An arginine at the end of a helix was the landmark of this site, on a GspH domain-containing general secretion pathway protein from the unclassified Parcubacteria group. Beside that helix lay an exposed strand edge, and a 63-residue minibinder was modelled across both. All structures and binding effects described here were predicted by computation, and none should be taken as an experimental result.

Target sequence: MAEIAITGVLISYLLSSSGFGARLSAEAWAAARAGVNDAVIKVARDKNFTTGGGDYTISVGNNTATIVVDEPSSGKKRIRSTGAAKIFSKKIEAIYSIDTTTGKLIMESYGEIPL

Starting binder: MKQYAEVYVIEDEDGKYFDVVAYDINDDKYYLFLNDDGEEIEITKEKFDSLINSYAGRDLGKL

In silico complex, binder last:
Amino acid sequence: MAEIAITGVLISYLLSSSGFGARLSAEAWAAARAGVNDAVIKVARDKNFTTGGGDYTISVGNNTATIVVDEPSSGKKRIRSTGAAKIFSKKIEAIYSIDTTTGKLIMESYGEIPL
Amino acid sequence: MKQYAEVYVIEDEDGKYFDVVAYDINDDKYYLFLNDDGEEIEITKEKFDSLINSYAGRDLGKL
Repeated sequence: MAEIAITGVLISYLLSSSGFGARLSAEAWAAARAGVNDAVIKVARDKNFTTGGGDYTISVGNNTATIVVDEPSSGKKRIRSTGAAKIFSKKIEAIYSIDTTTGKLIMESYGEIPL
Repeated sequence: MKQYAEVYVIEDEDGKYFDVVAYDINDDKYYLFLNDDGEEIEITKEKFDSLINSYAGRDLGKL
């Protein structure tokens, strides 16, 4: 009986700790996605926009996104956004092609990449 | 959270101001961003298509 009660308390504690980390991880993910959205609008308004080997930062609620925009090849923009919520971070890479006839930006890829 | 799969610029003839329209594939919604830094405005698919096919989108496609 005592071993079962102690195990139950430990399991509850671990589940609570995991839930807290999962929430902050989701917030970091949301911040990273917001960073991509911010950058794609900037590129739409200025097809030559890049961060020039640097980055910029935006606030996403109480969190931040740090964004890098470069050109991996002619006619494409690569957006890398790192969202940070407390100690948790997520990084997203999105690649858009620019249709030179229409000026249209089409998302070619979008996904998490390692920090 | 929004994920823009398609983004178009709406350019006037002077090339000075650009409105932007975007399709959010995650929520299946359409947005207009006025050329100032301000507001995103949710619009209908019909309005989105109309803006792209009428003045700016069609003219850009004929460059």

In the starting model, the binder's first strand paired with target Leu105 and Met107 through the backbones of Val7 and Ala5. Its N-terminal loop ran along the target helix, while binder Val20, Phe33 and Leu34 met the landmark, Arg45. Each step applied swaps to the parent sequence, the best design up to that point, and was compared with it.

The first step made the swaps Q3I, Y4F and S54E. Binder Gln3 had rested on target Met107 and Tyr110, and Ser54 had no lasting contact. Tyr4 had lain against target Asn37, Val40 and Ile41, its backbone hydrogen-bonded to Tyr96. Predicted affinity was essentially unchanged, and the parent stayed. Ile3 and Phe4 reproduced the old contacts, suggesting that the tyrosine hydroxyl was dispensable, although binder Met1 lost a backbone hydrogen bond to target Arg33.

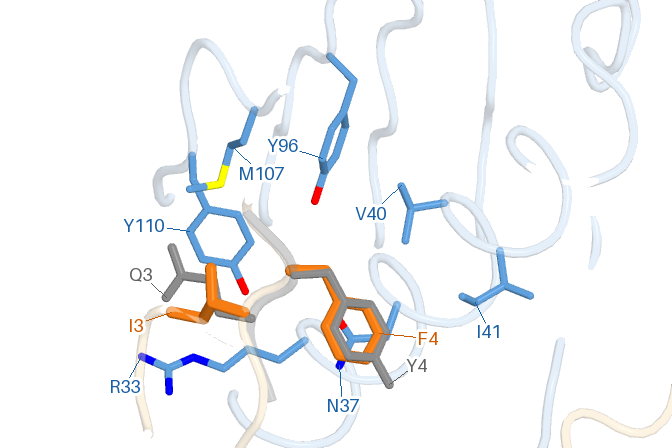
Y4F and Q3I near target Asn37, Val40, Ile41, Met107 and Tyr110, with old side chains gray, new ones orange and target residues blue. These views use one predicted model apiece and draw its polar contacts as dashes; the description keeps to bonds found in a majority of the models.

Q3V and N35W changed binder Gln3 again, along with Asn35, a loop residue that grazed target Arg45. The pair made no appreciable difference to predicted binding and was dropped. Val3 covered the same patch as glutamine and Trp35 leaned on Arg45, while the Met1 hydrogen bond again disappeared.

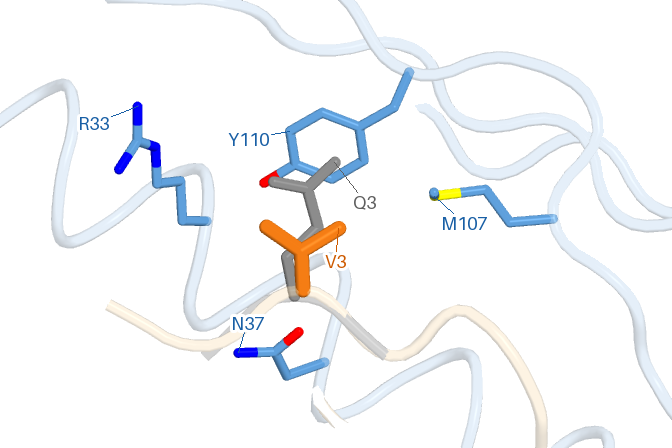
Q3V beside target Arg33, Asn37, Met107 and Tyr110.

Y4G and Y8L replaced binder Tyr4, on the target helix, and Tyr8, which lay along target Lys104 and hydrogen-bonded to it. This was predicted to weaken binding and was not kept. No reliable placement of the binder emerged. Glycine removes a side chain and loosens the backbone, while leucine cannot supply Tyr8's hydrogen bond, so either could have contributed.

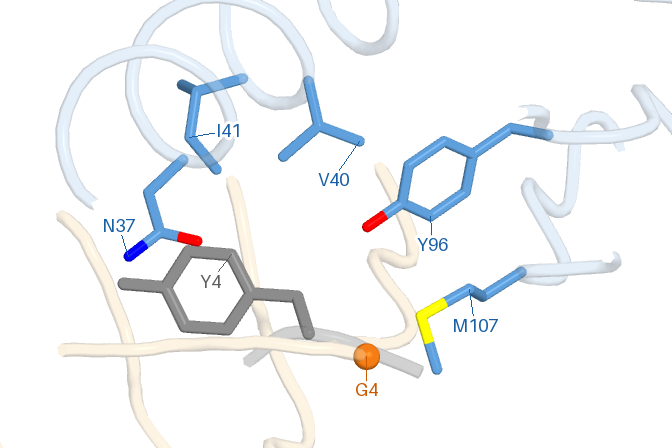
Y4G overlaid on the parent's pose, near target Asn37, Val40, Ile41 and Tyr96.

Next came K2N and F18R. The backbone of binder Lys2 had bonded to target Asn37, and Phe18, in a loop, had only brushed Arg45. Predicted affinity increased, and the variant became the parent sequence. Asn2 kept the backbone bond, and Arg18 formed one of its own to Arg45. Binder Gln3 gained a hydrogen bond to target Arg33 as Met1 lost its own, and Tyr4 slipped off Val40. The new link to Arg45 may have helped, but neither swap was tested alone.

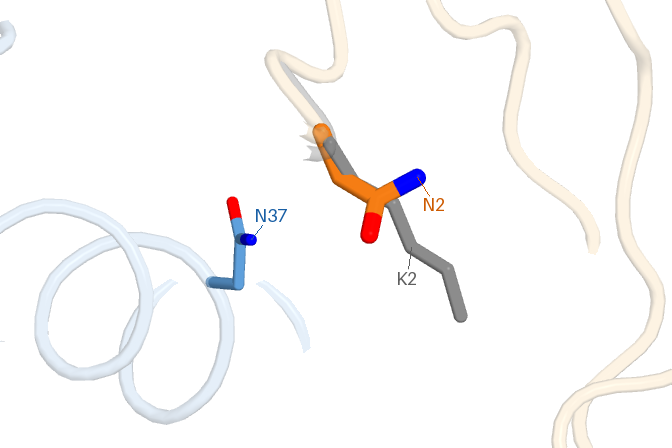
K2N next to target Asn37.

M1D, Q3I, Y8W and N35E were then combined. Binder Met1 had sat on target Ala30 and Arg33, Gln3 had contacted Arg33, Met107 and Tyr110, Tyr8 had bonded to Lys104, and Asn35 had skimmed Arg45. Together they were predicted to strengthen binding, and all were carried forward. Asp1 formed a salt bridge with Arg33, Ile3 lay against all of glutamine's partners, Trp8 spanned Thr102 and Lys104, and Glu35 settled against Arg45. Binder Glu6 also reached target Ile106, Leu60 reached Thr102, and the Arg18 side chain bonded to the Arg45 backbone. Acidic groups near arginines and a broader ring on the strand were plausible shared causes.

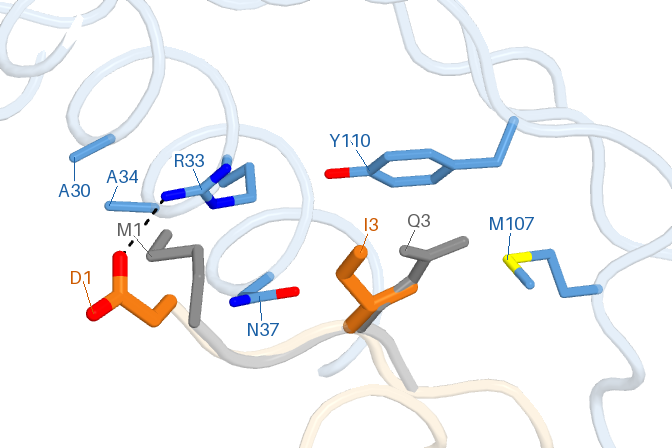
Q3I and M1D among target Ala30, Arg33, Met107 and Tyr110.

Y4M and E6K altered binder Tyr4, now touching target Asn37 and Tyr96, and Glu6, which rested on Ile106. Predicted affinity decreased sharply, so the parent stood. The complex could not be modelled with confidence. A lysine placed near target Lys104 might be repelled, though the flexible methionine could also have mattered.

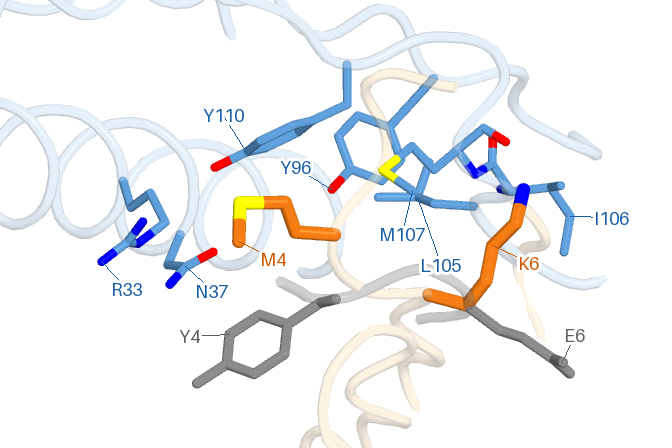
Y4M and E6K overlaid on the parent's pose, near target Asn37, Tyr96, Ile106 and Met107.

Another step paired E6N, at the same residue over target Ile106, with D59N, at a binder loop position lacking a stable contact. A large loss of binding was predicted, and both were discarded. Again the binder had no dependable pose. Each swap removed a negative charge, which may have mattered against this arginine- and lysine-rich site. That reading also fitted E6K, although position 6 never changed alone.

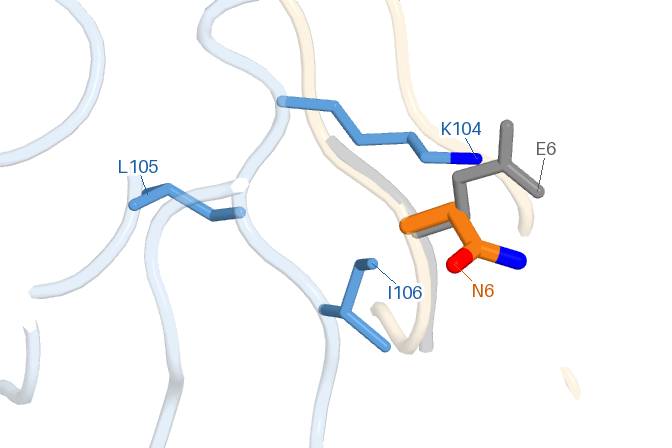
E6N beside target Lys104, Leu105 and Ile106.

Y4N, W8Q, L34Q and E35Q introduced amide side chains. Binder Tyr4 had contacted target Asn37 and Tyr96, Trp8 had covered Thr102 and Lys104, and Leu34 and Glu35 had bordered Arg45, the leucine only loosely. The set was predicted to weaken binding greatly and was abandoned. With no trustworthy pose to inspect, the likely explanation was the combined loss of nonpolar surface and an acidic group.

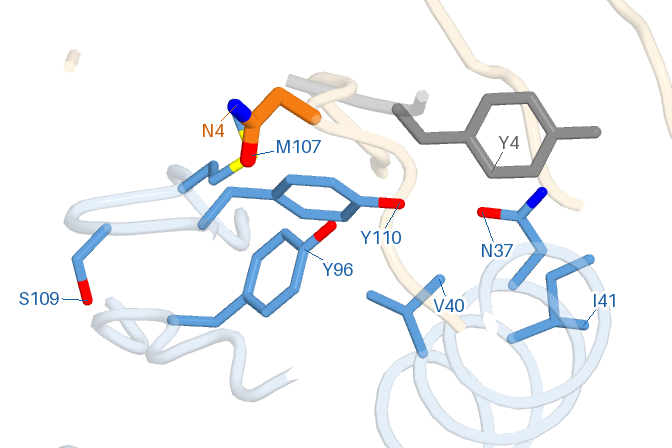
Y4N overlaid on the parent's pose, near target Asn37, Val40, Ile41 and Tyr96.

V9L was tried alone, at a position in the binder's first strand where valine scarcely reached target Ala44 and Lys47. Predicted affinity increased, giving a new parent. Leu9 packed against Arg45, although binder Arg18 lost its side-chain bond to that residue's backbone. The longer side chain probably closed a gap, since the stem of an arginine offers a useful nonpolar surface.

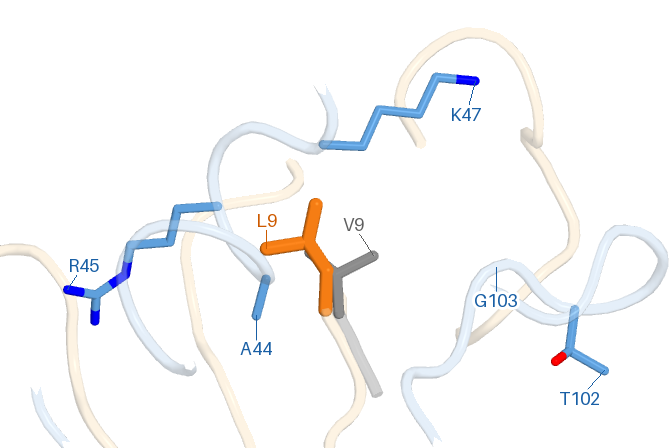
V9L near target Ala44, Arg45 and Lys47.

Y4L and A5P followed. Binder Tyr4 still met target Asn37 and Tyr96, while Ala5 touched Met107 and paired with its backbone. Binding was predicted to weaken severely, and the parent was retained. No convincing complex was obtained. Proline lacks a backbone NH and fits poorly in a paired strand, making it the likelier cause, though this step could not separate the swaps.

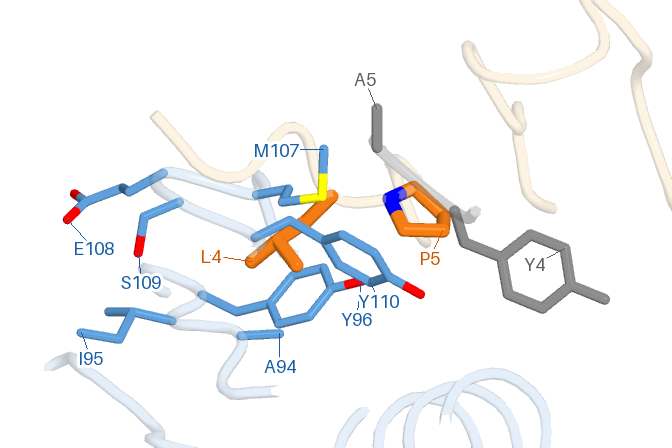
Y4L and A5P overlaid on the parent's pose, near target Tyr96, Met107 and Tyr110.

N2D and D27V changed binder Asn2, whose backbone bonded to target Asn37, and Asp27, a loop residue with no persistent target contact. Predicted affinity decreased, and neither was kept. Asp2 preserved the bond and Val27 stayed clear of the target, while binder Ala5 stopped packing against Met107. These small differences did not clearly explain the result.

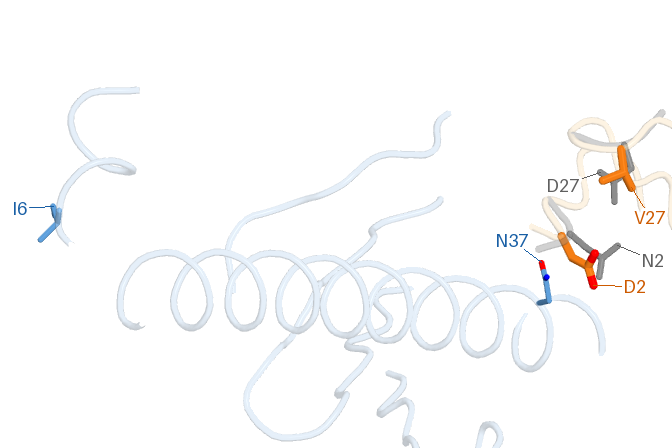
N2D and D27V, with target Ile6 and Asn37.

A5K lengthened the binder residue that paired with and touched target Met107. Predicted binding held about level, so alanine remained. Lys5 kept the strand pairing and exchanged alanine's packing for a side-chain hydrogen bond to the Met107 backbone. The position apparently had room for a long side chain, provided the pairing survived.

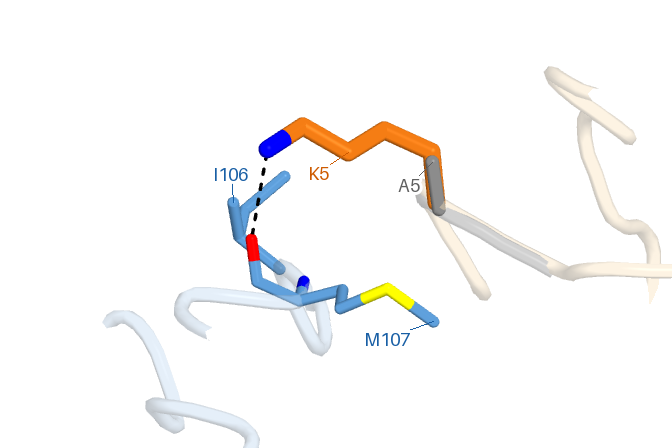
A5K beside target Ile106 and Met107.

N2K, Y4L and E39S came next. Binder Asn2 had bonded to target Asn37, Tyr4 had touched Asn37 and Tyr96, and Glu39, on the fourth strand, had no regular target partner. The combination was predicted to strengthen binding and became the parent. Lys2 and Leu4 kept the backbone bonds, and Leu4 lay across Asn37, Val40 and Ile41, recovering the patch that tyrosine had drifted from. Ser39 stayed out of contact. Binder Arg18 regained its bond to the Arg45 backbone, and Asp59 formed a salt bridge with target Lys47. Leucine's fit may have contributed, and its tolerance here pointed further to proline as the earlier problem.

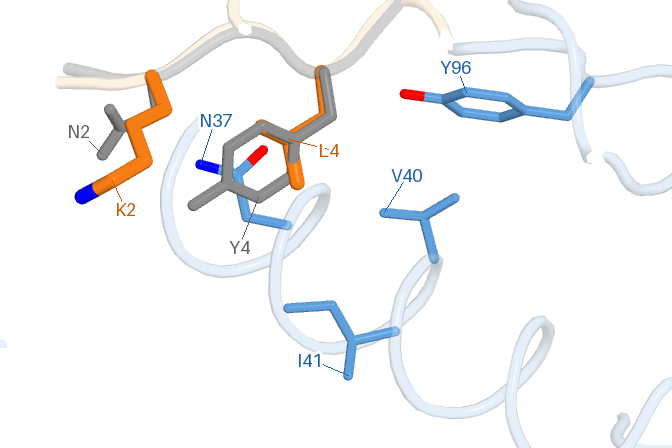
Y4L and N2K near target Asn37, Val40, Ile41 and Tyr96.

L4M, A5V, R18M and F33L all fell at the interface. Binder Leu4 had covered the target helix, Ala5 had paired with Met107, Arg18 had gripped Arg45, and Phe33 had rested on Ile41 with its backbone bonded to Arg45. Predicted affinity decreased steeply, and the set was rejected. The binder's position became uncertain. Methionine cannot replace Arg18's side-chain hydrogen bond and leucine offers less surface than phenylalanine, but no single cause could be identified.

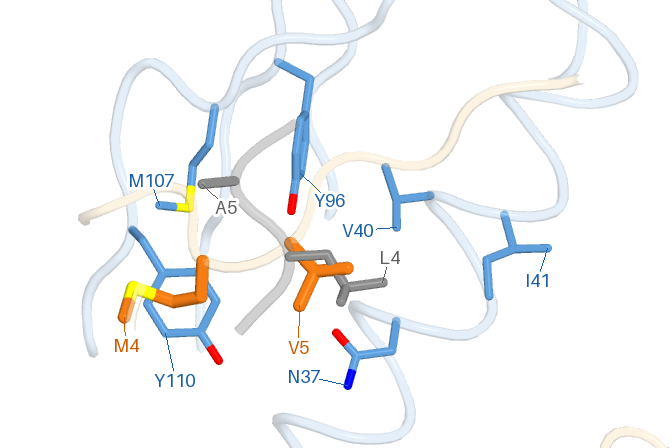
L4M and A5V overlaid on the parent's pose, near target Asn37, Val40, Ile41 and Met107.

D1P, V20L, L60Q and K62Y were applied together. Binder Asp1 by now only skirted the target helix around Arg33, and Val20 sat against Ile41, Ala44 and Arg45. Leu60 grazed target Thr100 and Thr101, and Lys62 had no fixed partner. Much weaker binding was predicted, leaving the parent in place. No pose was credible. Since Val20 was the only close contact changed, crowding by leucine was a reasonable but untested guess.

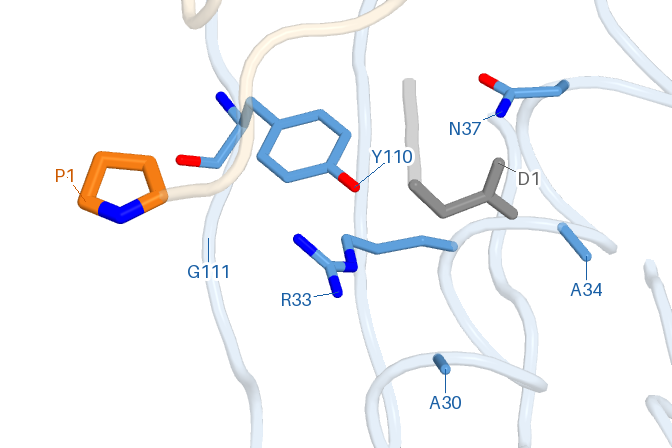
D1P overlaid on the parent's pose, near target Ala30, Arg33, Ala34 and Asn37.

L34S and L63Q replaced binder Leu34, lightly touching target Arg45, and the terminal Leu63, which had no steady partner. Predicted affinity stayed about the same, and the swaps were not adopted. Both positions remained peripheral. The Arg18 side-chain bond and the Asp59 salt bridge vanished, suggesting that neither was essential.

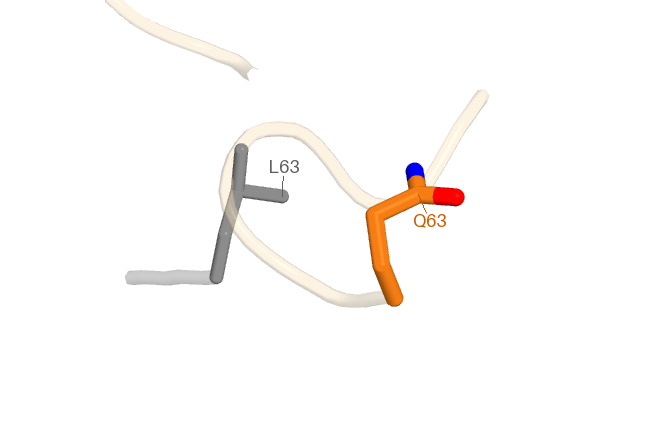
L63Q with the parent overlaid on the variant's pose, and no target residue near enough to draw.

The best design overall was the parent produced by N2K, Y4L and E39S. It differed from the start by M1D, Q3I, Y4L, Y8W, V9L, F18R, N35E and E39S, had a confidently modelled interface, and was predicted to bind far more strongly.

Final binder: DKILAEVWLIEDEDGKYRDVVAYDINDDKYYLFLEDDGSEIEITKEKFDSLINSYAGRDLGKL

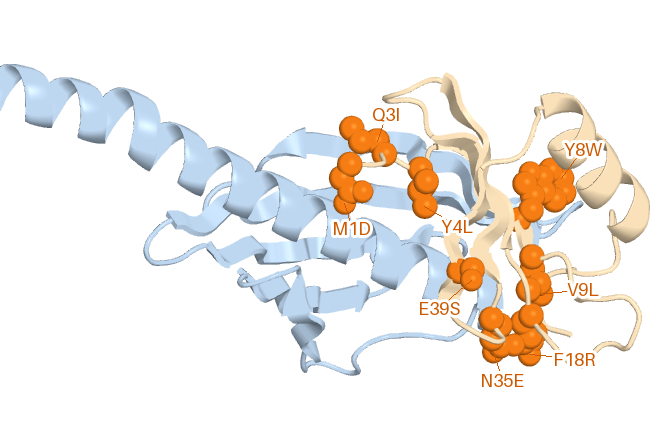
The final complex, with the target pale blue, the binder pale orange and side chains differing from the start as orange spheres.

For this target, the predictions favored a binder strand paired with Leu105 and Met107 through positions 7 and 5, flanked by nonpolar side chains. Those were isoleucine at 3 against target Met107 and Tyr110, leucine at 4 against Asn37, Val40 and Ile41, and tryptophan at 8 over Thr102 and Lys104. They also favored surrounding target Arg45 with binder Leu9, Arg18, Val20, Phe33 and Glu35, with Leu9 the only gain traced to a single swap. Keeping the acidic binder residues Glu6 and Asp59, near target Lys104 and Lys47, looked prudent. On the evidence of combined swaps, the changes to avoid were proline in the paired strand, glycine, asparagine or methionine at 4, loss of the acid at 6, a smaller side chain at 8 and possibly a larger one at 20.